The surface this binder covers has a strongly basic side, where arginines and a lysine sit in a helix, and beside it a stretch of strands and loops that offers histidine, more arginine and exposed backbone. It belongs to a LytTr DNA-binding domain-containing protein from Flavobacteriaceae, and our partner for it is a 94-residue minibinder. Every structure and binding outcome here is a computational estimate, and none has been measured.

Here is the target: MERSYQNQKINAIQLLNSFNQPNDYVAVSSLDKIELIPTAEIIYCQAEGRYTTFFLLNGNKIISSKNLGEYNTILDPNYFFRIHHSFIINLRHIVKISKKEGYFCEFPNGALLAVAKRRQEDFNKFIKLKE

And here is the starting binder: QDEAEYEFEEFLGGLSDKQRALVRAVLRRAKEVVNENGEPDYSIVDDNGREQYRVTEADARRAIQKVVELVVKEKLTDPDDAIDAFMDFIEDIQ

Modelled complex:
């Protein structure tokens, strides 16, 4: 039988890579697996040393071996914005923006994430374009 | 090295108290480490003290100099702002 497990695995990997478009999924590599995360499920990403932690709507976390800066070039810029050297947020999941005592984005998990002062002007442009 | 340290200390003395605080906040994020060849590198740490980047001494000095230029031009208003700029400059070197 010429159709082997290896051929099916290769085709599945190629299909998964074609689905890893900026708008649909991001492939996250850890030690022993590749996880396809629907970008719509990501609330925000946080730098933790050299690693990136993805916070998901369902309350789960996924840890990537890639640095946050690498995801800044991978994630769809129509929905994701680097608000801080430690955070990339998903516009779709901002619950509230507060400007009374600083500039903060609130998310469904209760996180309050600061928008760095030097990034606020660009962030204002970003959220206006999404309305 | 001794001359560079003396010049930097003199430069800090010419800054306002606010400006010095900004520069010192940035300096606390750069930890000198010795690499495999016995030469100094800098471990650039995140908010929890974990190494986020490793850069050469020359690259660390260049990023610090860029922050100092913004401090002198009064483009940075607080330590968090200075740190964010510094981390951004370091990331751009990578």
């Amino acid at each position: 039988m010429e159709r082997s497990y290896q051929n099916q695995k290769i085709n599945a990997i190629q299909l998964l890579n074609s689905f890893n478009q900026p708008n649909d999924y991001v492939a996250v590599s850890s030690l022993d697996k590749i996880e396809l995360i629907p970008t719509a499920e990501i609330i925000y990403c946080q730098a933790e040393g050299r690693y990136t932690t993805f916070f998901l709507l369902n309350g789960n976390k996924i840890i990537s071996s890639k640095n946050l800066g690498e995801y800044n070039t991978i994630l769809d810029p129509n929905y994701f914005f680097r608000i801080h050297h430690s955070f990339i947020i998903n516009l779709r999941h901002i619950v509230k923006i507060s400007k009374k005592e600083g500039y903060f984005c609130e998310f469904p998990n209760g996180a309050l994430l600061a928008v760095a002062k030097r990034r606020q002007e660009d962030f204002n442009k970003f959220i206006k374009l999404k309305e | 090295q001794d001359e560079a340290e003396y010049e930097f200390e003199e430069f800090l003395g010419g800054l306002s108290d606010k400006q010095r605080a900004l520069v010192r906040a940035v300096l606390r994020r750069a930890k000198e480490v010795v690499n495999e060849n016995g030469e100094p590198d800098y471990s650039i740490v995140d908010d929890n003290g974990r190494e986020q980047y490793r850069v050469t001494e020359a690259d660390a000095r260049r990023a610090i100099q860029k922050v100092v230029e913004l401090v002198v031009k009064e483009k940075l208003t607080d330590p968090d702002d200075a740190i964010d700029a510094f981390m951004d400059f370091i990331e751009d070197i990578q």

The binder's fourth helix presents D81, D84, D88 and E91 to the target's R118, R119, H85 and R82. Nearby, binder D46, E51 and Q52 meet the target loop at G49 and R50. Each candidate is built on the best design so far, which we call the parent sequence.

We begin with D to E at position 81 and E to L at position 91. Binder D81 hydrogen-bonds to the target's R118 backbone, while E91 forms a salt bridge with target R82 and rests against G69. For this variant, predicted affinity declines sharply. The binder shifts, putting E81 against target K117 and R118, and L91 against G49 and H85. Losing both original polar contacts may be responsible.

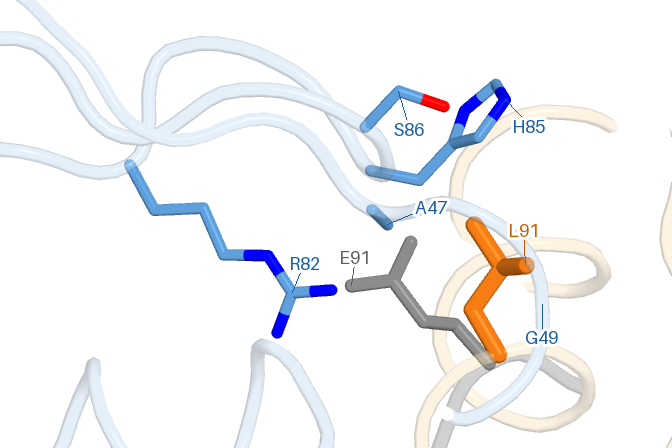
E to L at position 91, with the old binder overlaid on the new pose, the old side chain gray, the new one orange, and target G49, R82 and H85 blue. Each close-up shows one of several predicted models, with close polar atoms joined by dashes; some don't hold up in repeat predictions, and the text doesn't count them.

Next come Q to M at position 52, which lies against target G49, and K to E at position 73, which has no steady target contact. Computationally, this binder compares favorably with the parent sequence, so both substitutions carry forward. M52 still rests on G49, though binder D78 loses its salt bridge to target K117. Methionine may fit the glycine better, or added negative charge may suit the basic surface; we cannot separate the two.

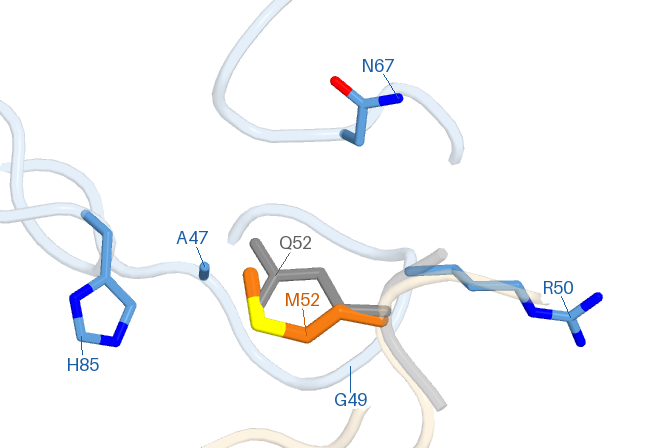
Q to M at position 52, near target G49 and R50.

Now take D to F at position 46, D to E at position 84 and A to I at position 85. Binder D46 hydrogen-bonds to the target's G49 backbone, D84 hydrogen-bonds to H85 and pairs with R118 and R119, and A85 touches R118. The combination is likely very detrimental to binding. No reliable pose emerges, perhaps because larger side chains disrupt closely fitted sites.

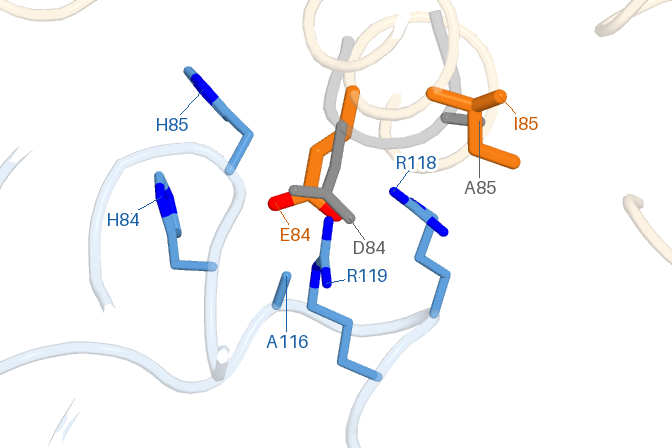
D to E at position 84 and A to I at position 85, with target H85, R118 and R119.

The following candidate has R to E at position 62 and K to G at position 75, neither in steady contact with the target. Its predicted affinity falls steeply. The new residues also make no lasting contact, but binder D81 trades the target's R118 backbone for that of K117. Glycine might loosen the loop leading to the fourth helix, although the contacts do not establish a cause.

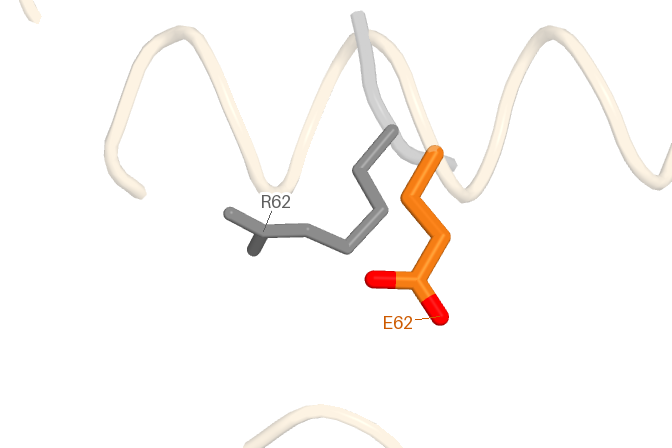
R to E at position 62, with no target residue close enough to draw.

Consider M to W at position 52 and E to Y at position 91, replacing the residues that meet target G49 and R82. Computationally, this binder fares far worse than the parent sequence. The pose moves, with W52 against target E48 and Y91 against A47 and H85. The rings find new neighbors, but these apparently cannot replace the original salt bridge and loop contacts.

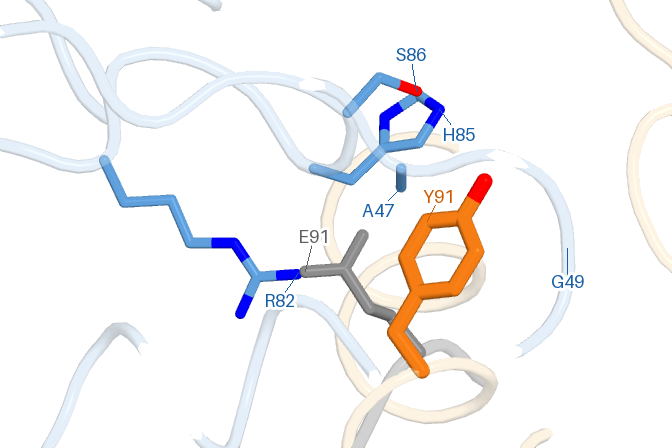
E to Y at position 91, old binder overlaid on the new pose, with target A47, R82 and H85.

E to Q at position 91, on its own, keeps the shape of the residue paired with target R82 while removing its charge. This is likely to harm binding greatly. Q91 hydrogen-bonds to target R82 and the G69 backbone, yet the binder shifts and loses contacts with the G49 loop. The glutamate's charge probably helps hold the whole binder in register.

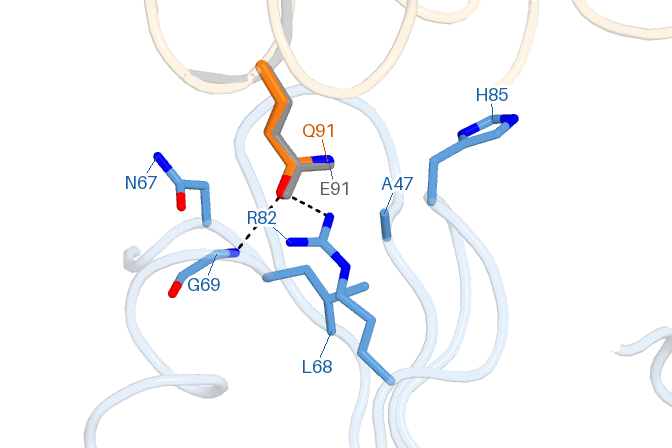
E to Q at position 91, old binder overlaid on the new pose, with target N67, G69 and R82.

We turn to R to K at position 50 and D to E at position 81. The binder's R50 touches target E48, and its D81 touches K117 and R118, bonding to the latter's backbone. Predicted affinity drops sharply. In a shifted pose, binder K50 has no steady partner and E81 only touches target K117. Both charges are preserved, which suggests that side-chain geometry matters.

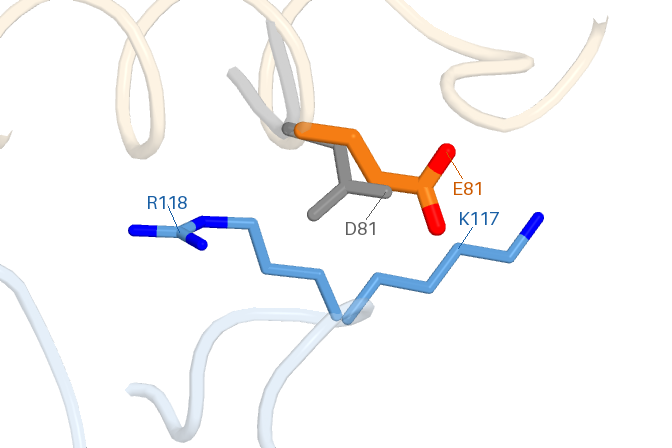
D to E at position 81, with target K117 and R118.

Next is V to K at position 72, a site in the binder's third helix without steady target contact. Computationally, this binder outperforms the parent sequence, and it takes over that role. K72 stays clear of the target, while binder T77 gains a hydrogen bond to target K117. The benefit may be indirect, through the positioning of that neighboring loop.

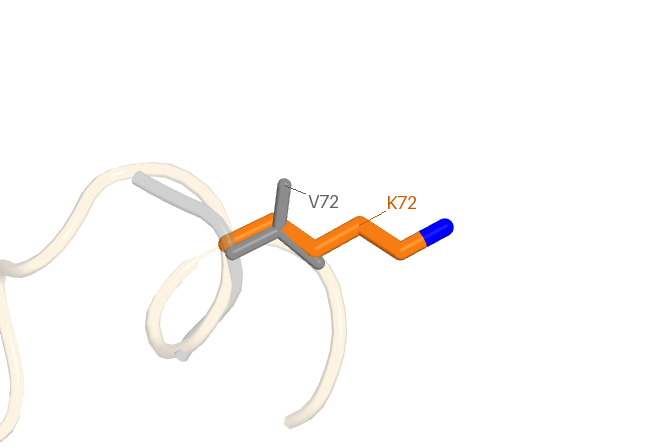
V to K at position 72, with no target residue in drawing range.

Now we have D to S at position 46, A to S at position 85 and D to F at position 88. Binder D46 meets the target's G49 backbone, A85 touches R118, and D88 pairs with R118 and R119. These substitutions are likely highly detrimental to binding. The pose becomes uncertain, plausibly because phenylalanine cannot balance the arginines' charge, though either serine could contribute.

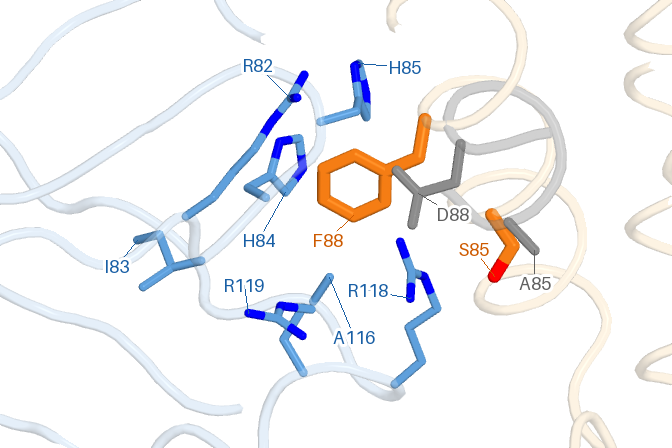
D to F at position 88 and A to S at position 85, with target R82, R118 and R119.

Another candidate combines D to N at position 2, E to K at position 32 and I to V at position 90, all without steady target contact. Predicted affinity improves, and all three carry forward. The new residues do not engage the target either, so the contacts leave this gain unexplained.

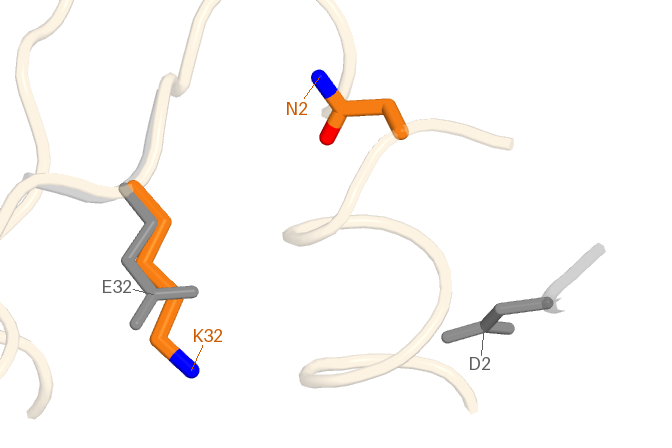
D to N at position 2 and E to K at position 32, old binder overlaid on the new pose, with no target residue close enough to draw.

D to L at position 84 replaces the residue linking target H85, A116, R118 and R119. Computationally, this binder compares very unfavorably with the parent sequence. It has no dependable pose. Leucine resembles aspartate in shape but offers neither charge nor side-chain hydrogen bonds, which this site seems to need.

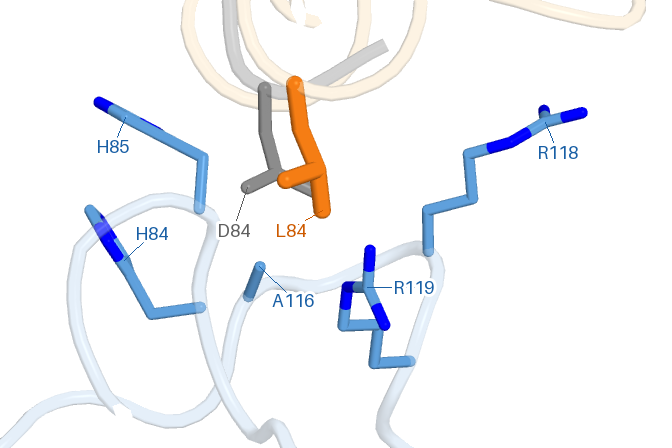
D to L at position 84, with target H85, A116, R118 and R119.

D to L at position 81 makes the same exchange at the residue bonded to the target's R118 backbone. It is likely to weaken binding severely. Again the binder cannot be placed with confidence. A short acid probably caps the exposed backbone of this target helix, something leucine cannot do.

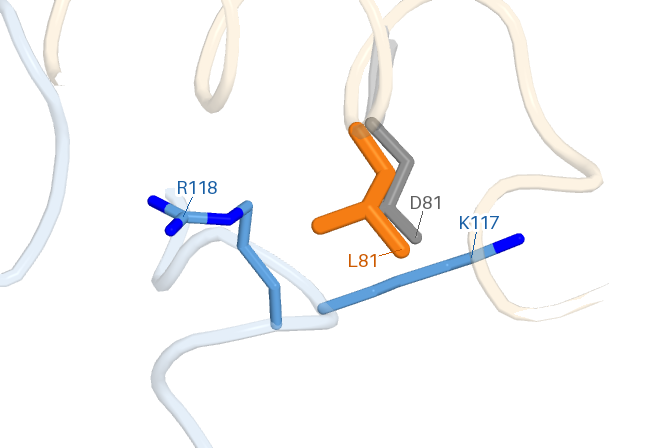
D to L at position 81, laid onto the earlier design's pose, with target K117 and R118.

Then come D to Q at position 78, which in this parent sequence pairs with target K117, and A to V at position 85, which touches R118. Predicted affinity declines steeply. Q78 has no steady partner, and although V85 still touches target R118, binder D81 loses its hold there. The missing charge or the branched side chain could be responsible.

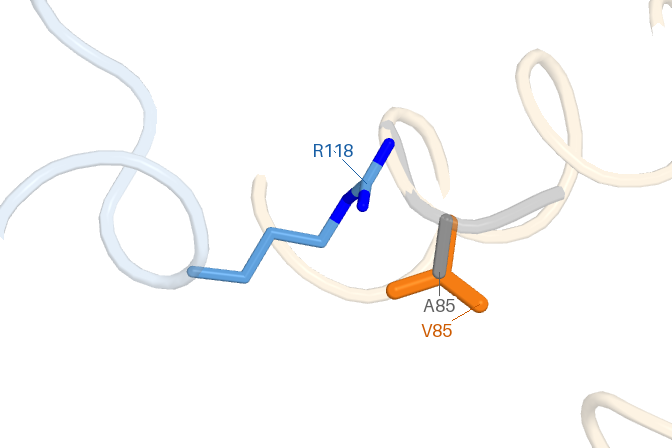
A to V at position 85, beside target R118.

Take D to N at position 46, M to H at position 52 and D to E at position 78. The first two sites meet target G49, and the third pairs with K117. Computationally, this binder falls far behind the parent sequence. E78 keeps the salt bridge and H52 hydrogen-bonds to the target's G49 backbone, but N46 only grazes G49, and binder E51 loses its salt bridge to target R50. A disturbed grip on that loop may explain the result.

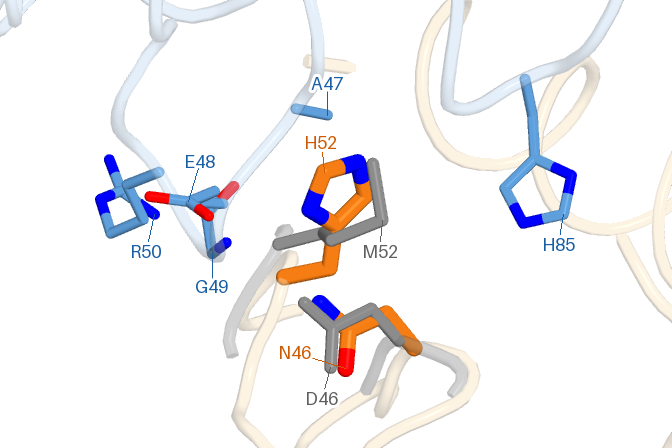
M to H at position 52 and D to N at position 46, with target E48, G49 and R50.

Now consider D to E at position 81, I to S at position 83 and M to T at position 87. Binder D81 holds target R118, while I83 brushes H85 and M87 rests on it. Together the substitutions are likely very harmful to binding. The binder repositions, with E81 at target R82 and G69, T87 at R118, and S83 out of contact. The longer acid and reduced packing may both unsettle the helix's placement.

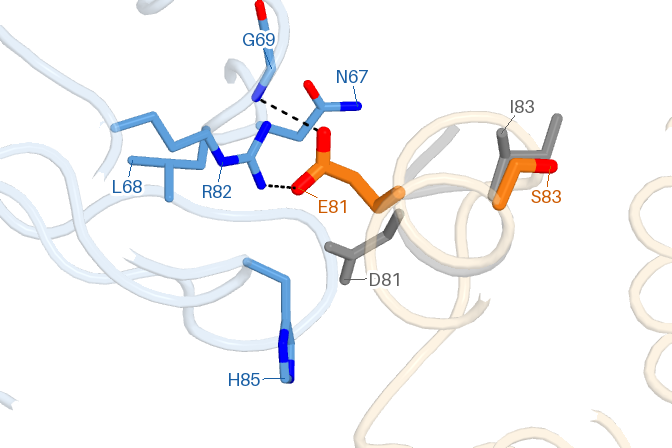
D to E at position 81 and I to S at position 83, old binder overlaid on the new pose, with target G69, R82 and H85.

The next candidate has D to N at position 46, D to R at position 81 and I to V at position 83, at sites meeting target G49, R118 and, lightly, H85. Predicted affinity drops greatly. N46 and V83 make no steady contact, and R81 lies against target K117 and R118 without the backbone bond. Placing positive charge there probably adds to the cost.

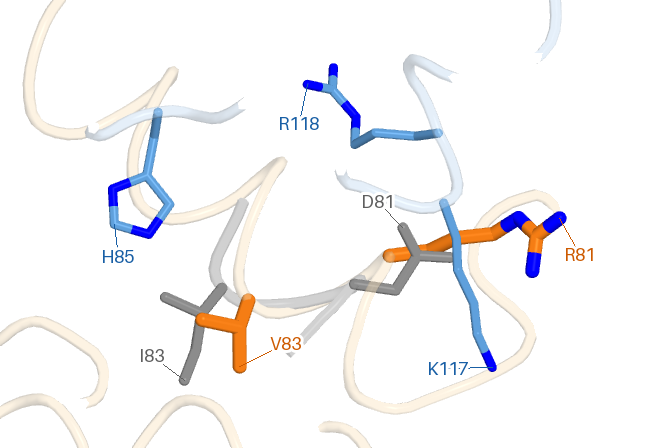
D to R at position 81 and I to V at position 83, with target H85, K117 and R118.

We move to I to Q at position 83, which brushes target H85, and A to I at position 85, which touches R118. Computationally, this binder compares unfavorably with the parent sequence. Q83 loses contact, while I85 stays against target R118. Extra bulk there seems to bring no advantage, though the glutamine may share the blame.

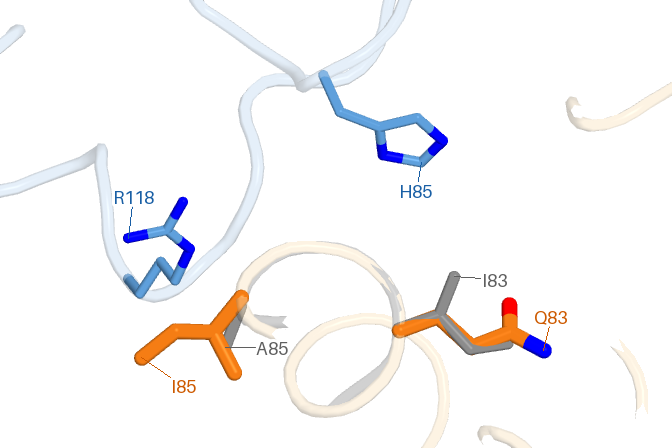
A to I at position 85 and I to Q at position 83, with target H85 and R118.

Here we have M to I at position 52, D to E at position 88 and E to D at position 91. Binder M52 rests on target G49, D88 pairs with R118 and R119, and E91 with R82. The set is likely detrimental to binding. Both acids keep their salt bridges and D91 also engages target N67 and G69, but the pose shifts and I52 only skims the G49 loop. Charge alone apparently does not preserve the fit.

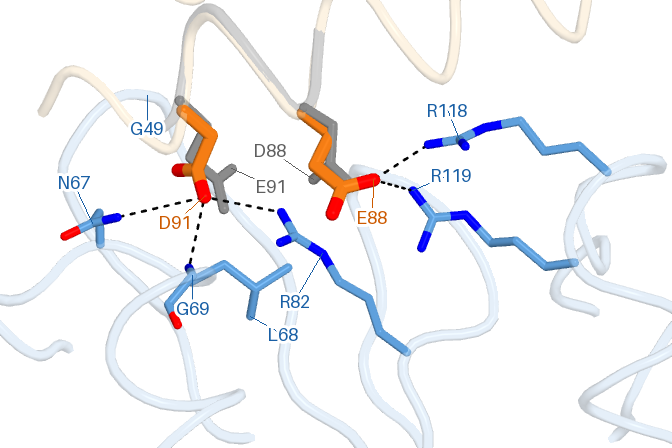
E to D at position 91 and D to E at position 88, old binder overlaid on the new pose, with target N67, R82, R118 and R119.

A to K at position 85 changes just the small residue against target R118. For this variant, predicted affinity declines. K85 still touches the arginine but brings a like charge close to it, so repulsion is a plausible cost.

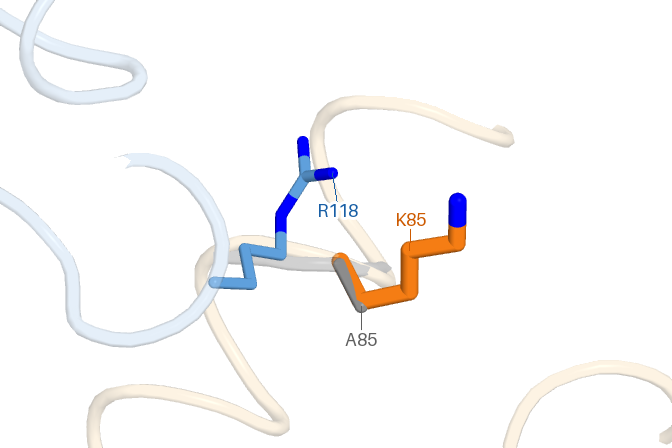
A to K at position 85, beside target R118.

The best design overall, predicted to bind far better than the start and with a confidently modelled interface, is this: QNEAEYEFEEFLGGLSDKQRALVRAVLRRAKKVVNENGEPDYSIVDDNGREMYRVTEADARRAIQKVVELVKEEKLTDPDDAIDAFMDFVEDIQ

It carries N2, K32, M52, K72, E73 and V90, of which only M52 steadily touches the target.

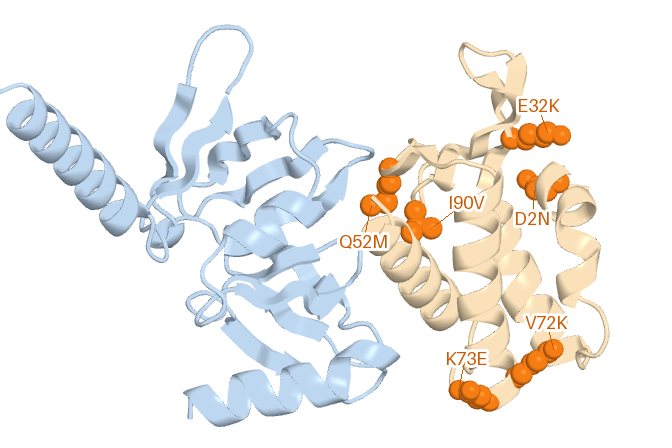
The final complex, with the target pale blue, the binder pale orange, and side chains that differ from the start as orange spheres.

So what does this target want? The predictions favor an acidic helix face with precise side-chain lengths: binder D81 at the target's R118 backbone, D84 among H85, R118 and R119, D88 at those same arginines, and E91 at R82. Single substitutions support positions 81, 84 and 91 most directly. Between the acids, the favored design has a small, uncharged A85 against target R118 and M87 against H85. On the flanks, binder D78 pairs with target K117, while D46, E51 and M52 hold the G49 and R50 loop, though the evidence here is less direct. The predictions argue against neutralizing or resizing the acids, bringing positive charge near target R118, and accepting new contacts at the price of a shifted pose. They favor keeping that interface intact and exploring the positions around it, with care, since even residues that make no steady contact can move predicted binding either way.